Reshaping a nanobody against a plant helical repeat domain

The starting design was a 124-residue nanobody, modelled with all three of its binding loops resting against the helices of a tetratricopeptide-like helical domain from the Pentapetalae, a group of flowering plants.

Target: MFGKGQGMTMGTFDTLLLAFDMDQRVDEAQSFWNMILHTHERSISRRLFSRMISIYAHHNMPHHIIEVFADMEELGVKPDEDTTRKVARAFKNVGETEKQQLVLDKYLSEWKYIHFKGERVRVRRKYSWNDD

Starting design: QVQLVESGGGLVQAGGSLRLSCAASRRNFFMSAVAWFRQAPGKEREFVAKILTSSGRTTYGDSVKGRFTISRDKGKNTVYLQMDSLKPEDTAVYYCAAREVLFTIIGEDQDFYWGQGTQVTVSS

Backbone model:
């Protein structure tokens, strides 16, 4: 199965990624993930992002976690609580403690940061945005 | 605090090629996306190309599609714009812009860091 990710479901992709992880084949999981990213123009599910971040966390690869998270943000996919905590830990592991706190604040806090008159200020997150 | 540095601009004959580079001044600048824009005198800034820095997905403006290629060297944390088959109408100041992970604001799309620009001049 290579170069032919079309026609497969996101659940099938998740199962294959998990199988690679369980077999300690991180390089193959990574190659398969890159194929999924390049060949699927529809939104990649939160489940798959969470899967890859979990794989990289399992193998202590914090820079790779940050890279997957960067794509997640650019594609508008919000992390769940477990994924957010793994990303926060990844930032701590690379020595970026300010970014560690920022990711927790952005995705887990009742507060969010906005720019107001050129300054970052904290505002209360409204309850209606909690589903997004 | 973070500066994007463009390089590779210059004067070139029509039909020629140039390669622009964009690098961040800070090593731990985790870019999520990098884009090139250009502005000719008296004209509005025009989108040229964008790359998602991890996945490598690219998007191009219609006027440059098929002639320009955006790419990234992960080892150097550098983004390139290869410009082939250059035309006089490609003459402009080219700007690199980057978005850092986590650096967003609600309701505005102005979370880019901008370089100072590099001049590209294509003579006929």
């Amino acid at each position: 199965m290579f170069g032919k990710g079309q026609g497969m479901t996101m659940g099938t992709f998740d199962t294959l990624l998990l199988a690679f992880d369980m077999d300690q084949r991180v390089d193959e999981a990574q190659s398969f993930w890159n194929m999924i990213l390049h060949t699927h123009e529809r939104s990649i599910s939160r489940r798959l992002f969470s899967r890859m971040i979990s794989i990289y966390a399992h193998h202590n690869m914090p820079h790779h976690i940050i890279e997957v998270f960067a794509d997640m943000e650019e594609l508008g996919v919000k992390p769940d609580e477990d994924t957010t905590r793994k990303v926060a830990r990844a930032f701590k592991n690379v020595g970026e403690t300010e970014k560690q706190q920022l990711v927790l604040d952005k995705y887990l806090s009742e507060w969010k940061y906005i720019h107001f008159k050129g300054e970052r200020v904290r505002v209360r997150r409204k309850y209606s945005w909690n589903d997004d | 605090q973070v500066q994007l540095v463009e390089s590779g601009g210059g004067l070139v004959q029509a039909g020629g090629s140039l390669r622009l580079s964009c690098a961040a001044s800070r090593r731990n600048f985790f870019m999520s996306a990098v884009a090139w824009f250009r502005q000719a005198p008296g004209k509005e800034r025009e989108f040229v190309a964008k790359i998602l820095t991890s996945s490598g997905r690219t998007t191009y403006g219609d006027s440059v599609k098929g002639r320009f290629t955006i790419s990234r060297d992960k080892g150097k944390n550098t983004v390139y714009l290869q410009m082939d088959s250059l035309k006089p109408e490609d003459t402009a100041v080219y700007y690199c812009a980057a978005r850092e992970v986590l650096f967003t604001i609600i309701g505005e799309d102005q979370d880019f860091y901008w370089g100072q620009g590099t001049q590209v001049t294509v003579s006929s």

Every structure and outcome here was computed, and none was measured. Residues are numbered sequentially along each chain, without an antibody numbering scheme.

The binder's CDR3 placed V101 and L102 on a hydrophobic patch made of the target's F69, A70, F91 and V103, while F30 in CDR1 lay against target H63, I66 and E96. Binder S32, A33, L52 and R99 gathered around the target's acidic E74, and CDR2 reached toward target L37, H40 and D71.

The first variant was S54L, which was expected to hold the target more weakly. In CDR2, the serine had touched target E67 and hydrogen-bonded to D71. Leucine is larger and has no hydroxyl, and its greasy bulk probably suited this acidic spot poorly. The variant gave no reliable pose in which to check that.

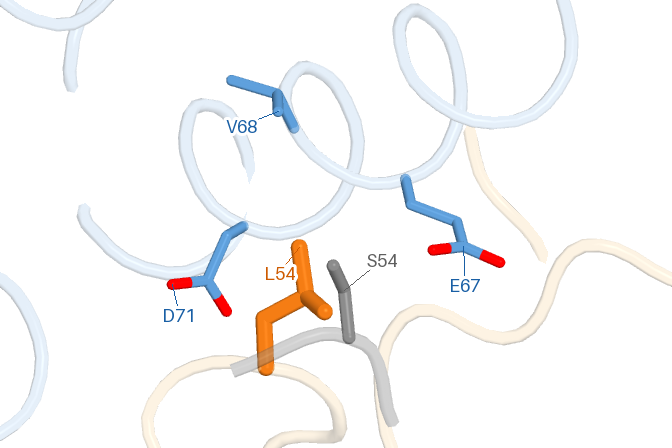
S54L is shown near target E67, V68 and D71, with the old side chain gray, the new one orange and target residues blue. Only one of the repeated predictions is pictured each time, with dashes for its possible hydrogen bonds; the text follows the consensus of the predictions, so the two can differ.

Against the starting design, A33Y/L52Y/L102R was predicted to be a far poorer binder. Binder A33 and L52 had both rested on target E74, and binder L102 had nestled among target F69, F91, K99 and V103. The variant could not be placed with confidence. Arginine would put a charge on a hydrophobic patch, and the tyrosines might crowd E74, but their effects could not be separated.

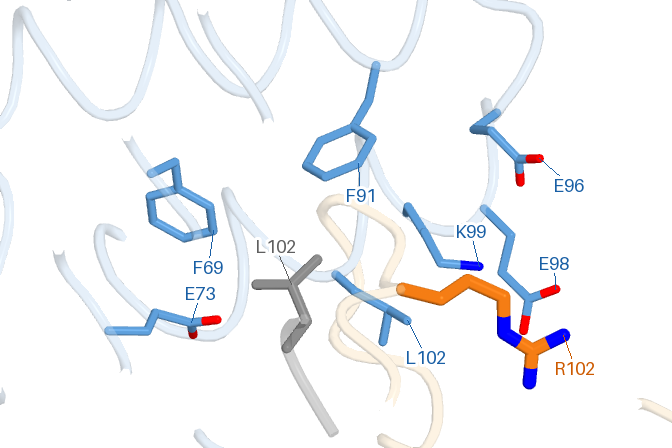
L102R is laid onto the earlier design's pose, near target F69, E73, F91 and K99.

The binder was next altered by F30V/V101R, and its predicted grip loosened. The F30 ring had covered target H63, I66 and E96, while V101 had sat on target A70 and F91. Valine has less reach than phenylalanine, and arginine is long and charged where the original was compact and nonpolar. Either could explain the loss, and no trustworthy pose emerged to decide between them.

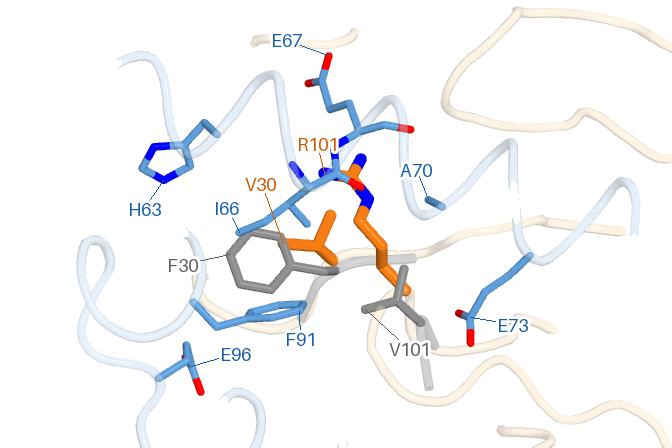
V101R and F30V are laid onto the earlier design's pose, near target H63, I66, A70 and F91.

Modelling N28P/G56K/R99V suggested much poorer binding. Binder N28 and G56 had only grazed target E96 and H38, respectively, whereas R99 in CDR3 had formed a salt bridge with target E74. Losing that charge pair is a plausible cause, although adding proline or removing glycine can also restrict a loop's shape. Where the new side chains would sit remained uncertain.

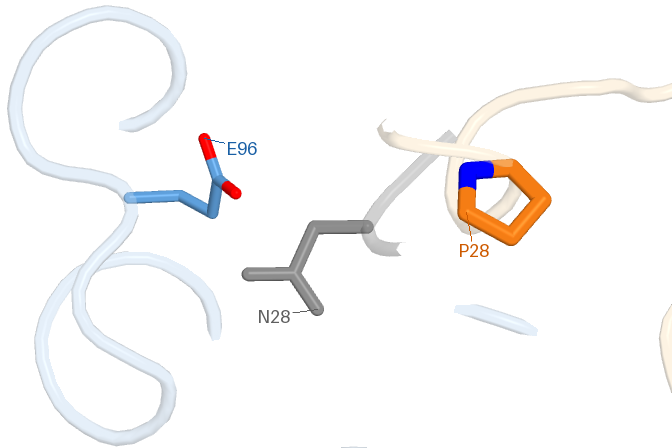
N28P is laid onto the earlier design's pose, beside target E96.

With F103A, the binder was expected to hold the target more tightly. Neither phenylalanine nor alanine at this CDR3 position kept a consistent contact with the target, so direct contacts did not explain the gain. Elsewhere, binder F30 picked up packing against target K99, hinting that removing the ring let the loops settle differently. This variant became the working design.

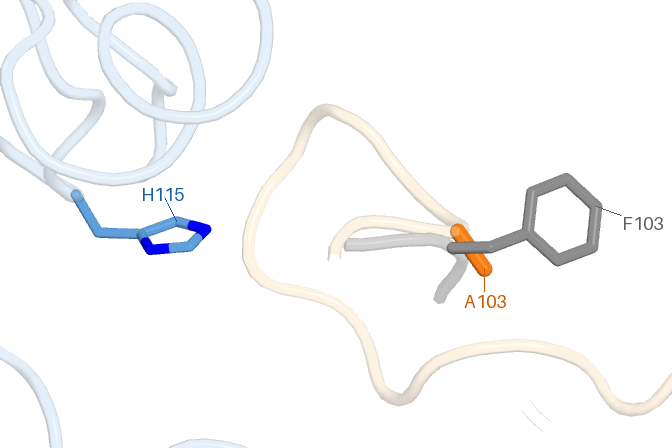
F103A is shown with target H115.

Compared with that working design, D109E was predicted to bind about as well. The swap lengthened an acidic CDR3 side chain while keeping its charge, and neither version engaged the target steadily. It was not carried forward.

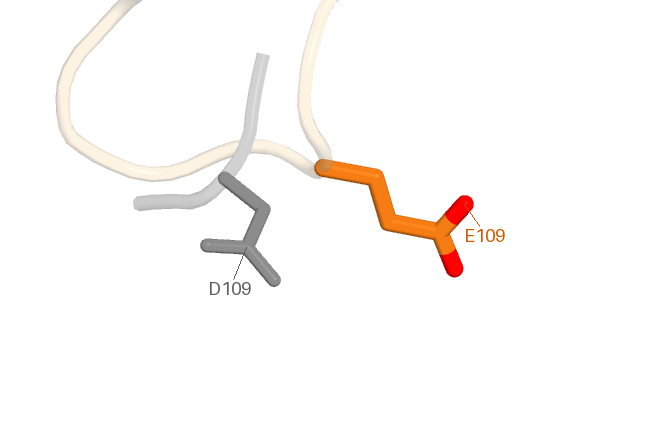
D109E is shown with the old binder laid onto the new pose and no target residue close enough to draw.

The swaps S32D/L52M/R57K came next, and the computed grip loosened sharply. Binder S32 had hydrogen-bonded to target E74, L52 had leaned on target E74 and L75, and R57 had bonded to the target backbone at L37 and H40. No dependable pose was found. Aspartate would set a negative charge beside E74, so repulsion is a reasonable suspect, though the CDR2 swaps may have contributed.

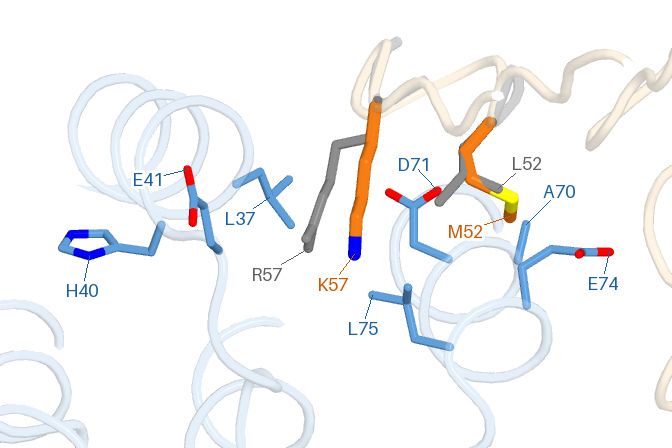
R57K and L52M are laid onto the earlier design's pose, near target L37, H40, E74 and L75.

The calculation for S32V/L102W/I105S pointed to far weaker binding. Valine removed the hydroxyl that binder S32 had offered target E74. Tryptophan demanded more room where the binder's leucine had fitted against target F69, F91 and V103, and serine replaced an isoleucine that had touched the target's own L102. Each is a plausible cost, but the variant had no convincing pose and none was tested alone.

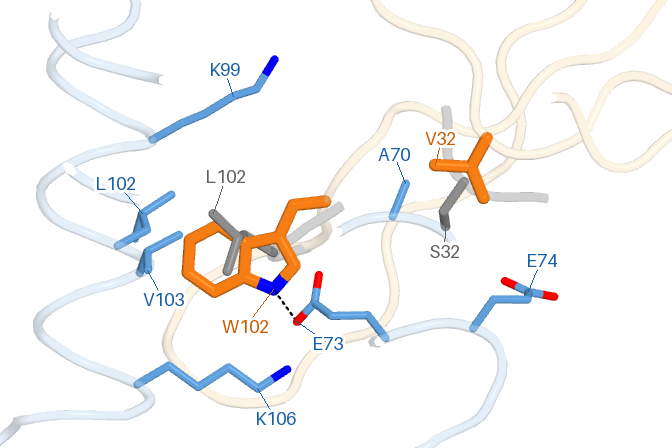
L102W and S32V are shown with target A70, E73, E74, K99 and V103.

With A33S/R57I in place, the target was predicted to be held more tightly. Binder S33 kept the alanine's contact with target E74 and added a hydrogen bond to it. In CDR2, I57 gave up the arginine's bonds to the target backbone and lay against target E41, whose side chain offers a short nonpolar stretch below its charge. The whole pose shifted too, so this comparison could not assign the gain to either swap. Both joined F103A in the working design.

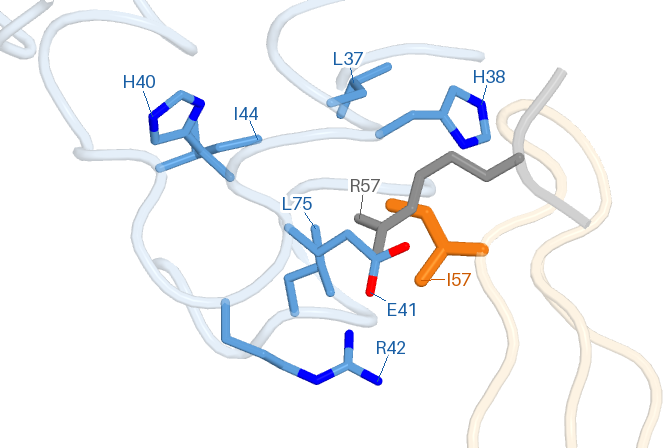
R57I is shown with target L37, H40, E41 and R42.

Against the updated working design, F30L/M31T/I106E was predicted to be a better binder. Binder F30 had spread across target I66, F91, V94, E96 and K99, whereas L30 touched only E96, and the neighboring binder F29 now reached target V94. Position 31 had no lasting contact before or after, and binder E106 just brushed target Y113. Binder E100 also stopped packing against target K99. CDR1 may have found a more comfortable arrangement, but these contacts did not clearly explain the improvement. All three swaps were kept.

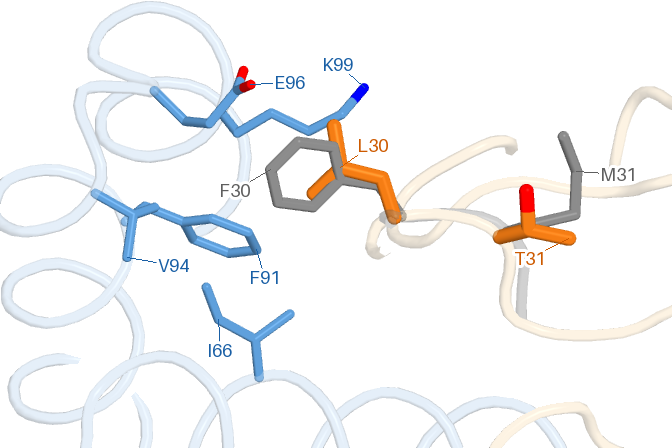
F30L and M31T are shown with target I66, F91, V94, E96 and K99.

The swap S33A restored the original alanine, and the modelled grip stayed about the same. Alanine still touched target E74 without the hydrogen bond, and binder L30 gained contact with target K99. The bond therefore seemed dispensable here, which suggests that R57I may have mattered more in the earlier pair. The working design kept S33.

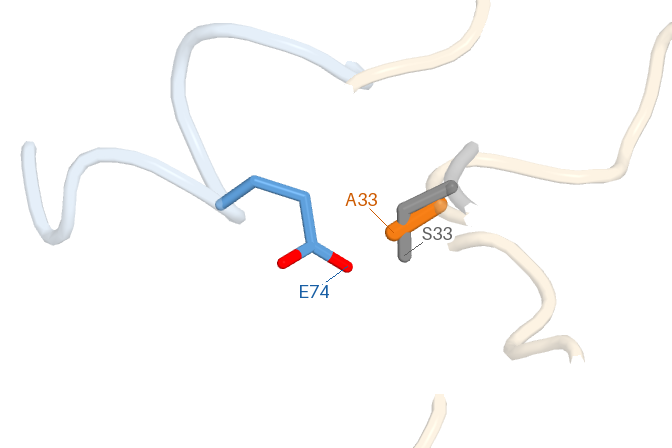
S33A is shown beside target E74.

Modelling V101F suggested far poorer binding. This CDR3 valine had been tucked among target F69, A70, F91 and K99, and with phenylalanine the binder could no longer be placed reliably. Because the swap came alone and stayed hydrophobic, size and shape are the likely problem. A site that suits valine need not have room for an aromatic ring.

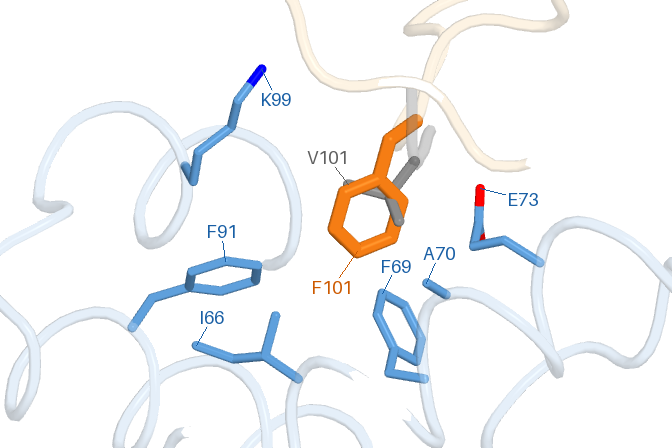
V101F is shown with target F69, A70, F91 and K99.

A binder carrying S33G/S54G was expected to hold the target much more weakly. G33 lost the serine's hydrogen bond and scarcely reached target E74, while G54 traded packing against target E67 for a backbone bond to D71. Binder F29 left target H63 and V94, and binder S55 lost its backbone bond to target H38. New salt bridges, from binder K74 to target E67 and binder E106 to target K78, did not compensate. The glycines may have made CDR1 and CDR2 too flexible to keep their neighbors in place.

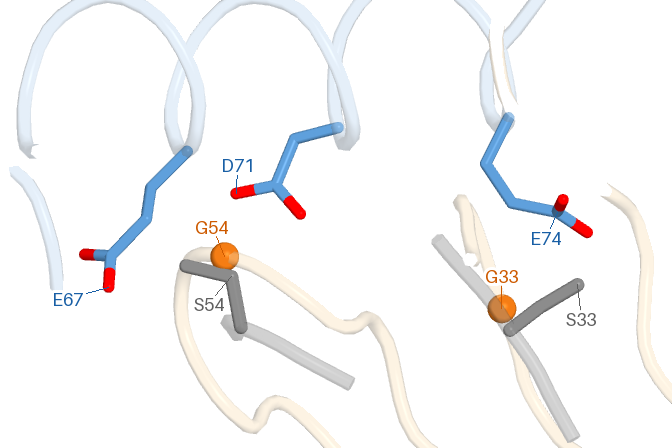
S54G and S33G are shown with target E67, D71 and E74.

Relative to the working design, S54A was predicted to leave binding essentially unchanged. Alanine rested against target E67 just as serine had, so the hydroxyl seemed unnecessary. That fits the idea that leucine's earlier trouble was its bulk, although the surrounding design had since changed. S54 was retained.

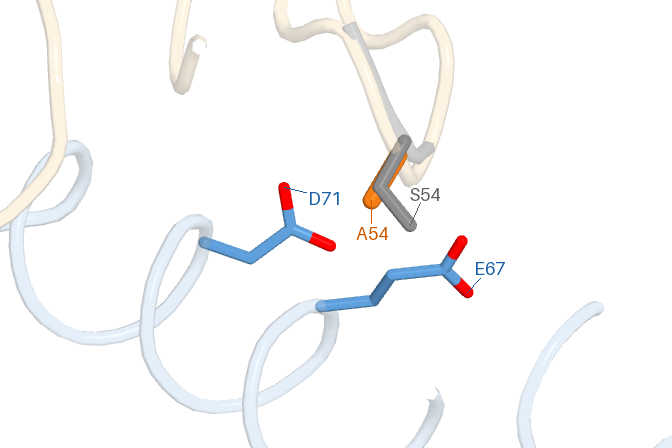
S54A is shown with target E67 and D71.

The binder was changed by S33T/S54N/V101M, and its predicted grip became much looser. T33 made only glancing contact with target E74. N54 kept target E67 and added a hydrogen bond to D71. M101 stayed on target A70 and F91 but exchanged F69 and K99 for I66, and binder F29 again lost target H63 and V94. The larger side chains may together have nudged the loops out of position, with no single swap shown to be responsible.

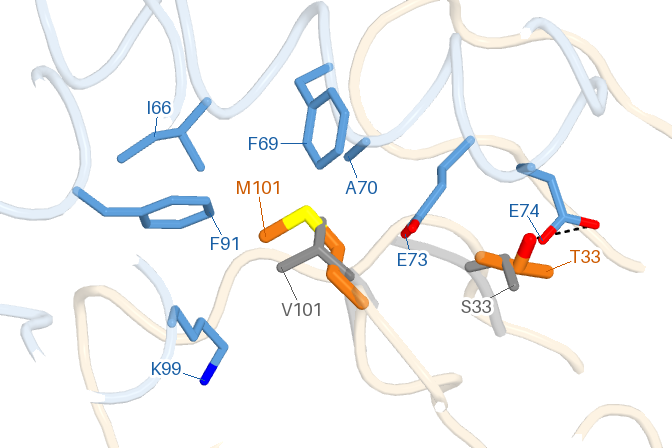
V101M and S33T are shown with target I66, F69, A70, E74 and F91.

The calculation for I57V/T58F indicated poorer binding. The shorter V57 still touched target E41, and F58 made a backbone hydrogen bond to target R42, which threonine had only skimmed. Those CDR2 contacts did not explain the decline, and neither swap was kept.

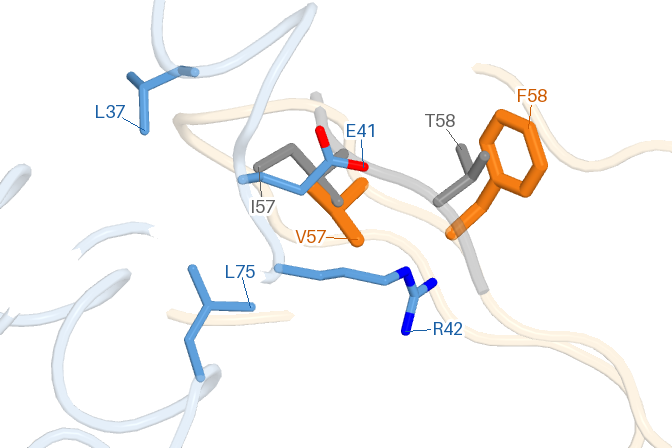
I57V and T58F are shown with target L37, E41, R42 and L75.

The best design overall thus carried F30L/M31T/A33S/R57I/F103A/I106E. It was predicted to bind far better than the starting design, with a confidently modelled interface.

Final design: QVQLVESGGGLVQAGGSLRLSCAASRRNFLTSSVAWFRQAPGKEREFVAKILTSSGITTYGDSVKGRFTISRDKGKNTVYLQMDSLKPEDTAVYYCAAREVLATIEGEDQDFYWGQGTQVTVSS

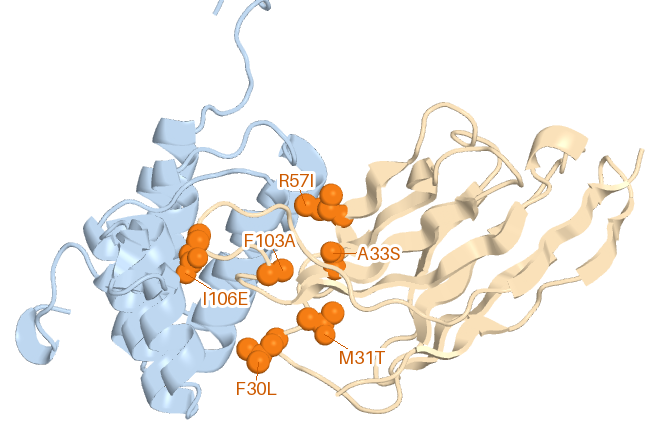
The whole final complex is shown with the target pale blue, the binder pale orange and the side chains that differ from the start as orange spheres.

For this target, the predictions favored modest aliphatic side chains, V101 and L102, on the hydrophobic patch around target F69 and F91. They also favored polar and positive partners for target E74, with binder S32 donating a hydrogen bond, K50 and R99 forming salt bridges, and L52 packing alongside. Around these centers, binder F29 covered target H63, I66 and V94, binder E100 paired with target K99, binder T104 bonded to target K106, and binder S55 and I57 met the stretch from target L37 to E41. Serine and alanine served about equally at binder positions 33 and 54, and alanine was preferred to phenylalanine at 103.

The clearest things to avoid, according to the predictions, were an aromatic ring at binder position 101 and a bulky hydrophobic residue at 54. Arginine on the hydrophobic patch, tryptophan at 102, replacement of S32 or R99, and paired glycines at 33 and 54 also appeared in poorer variants, but always in combinations, so their individual costs remained uncertain.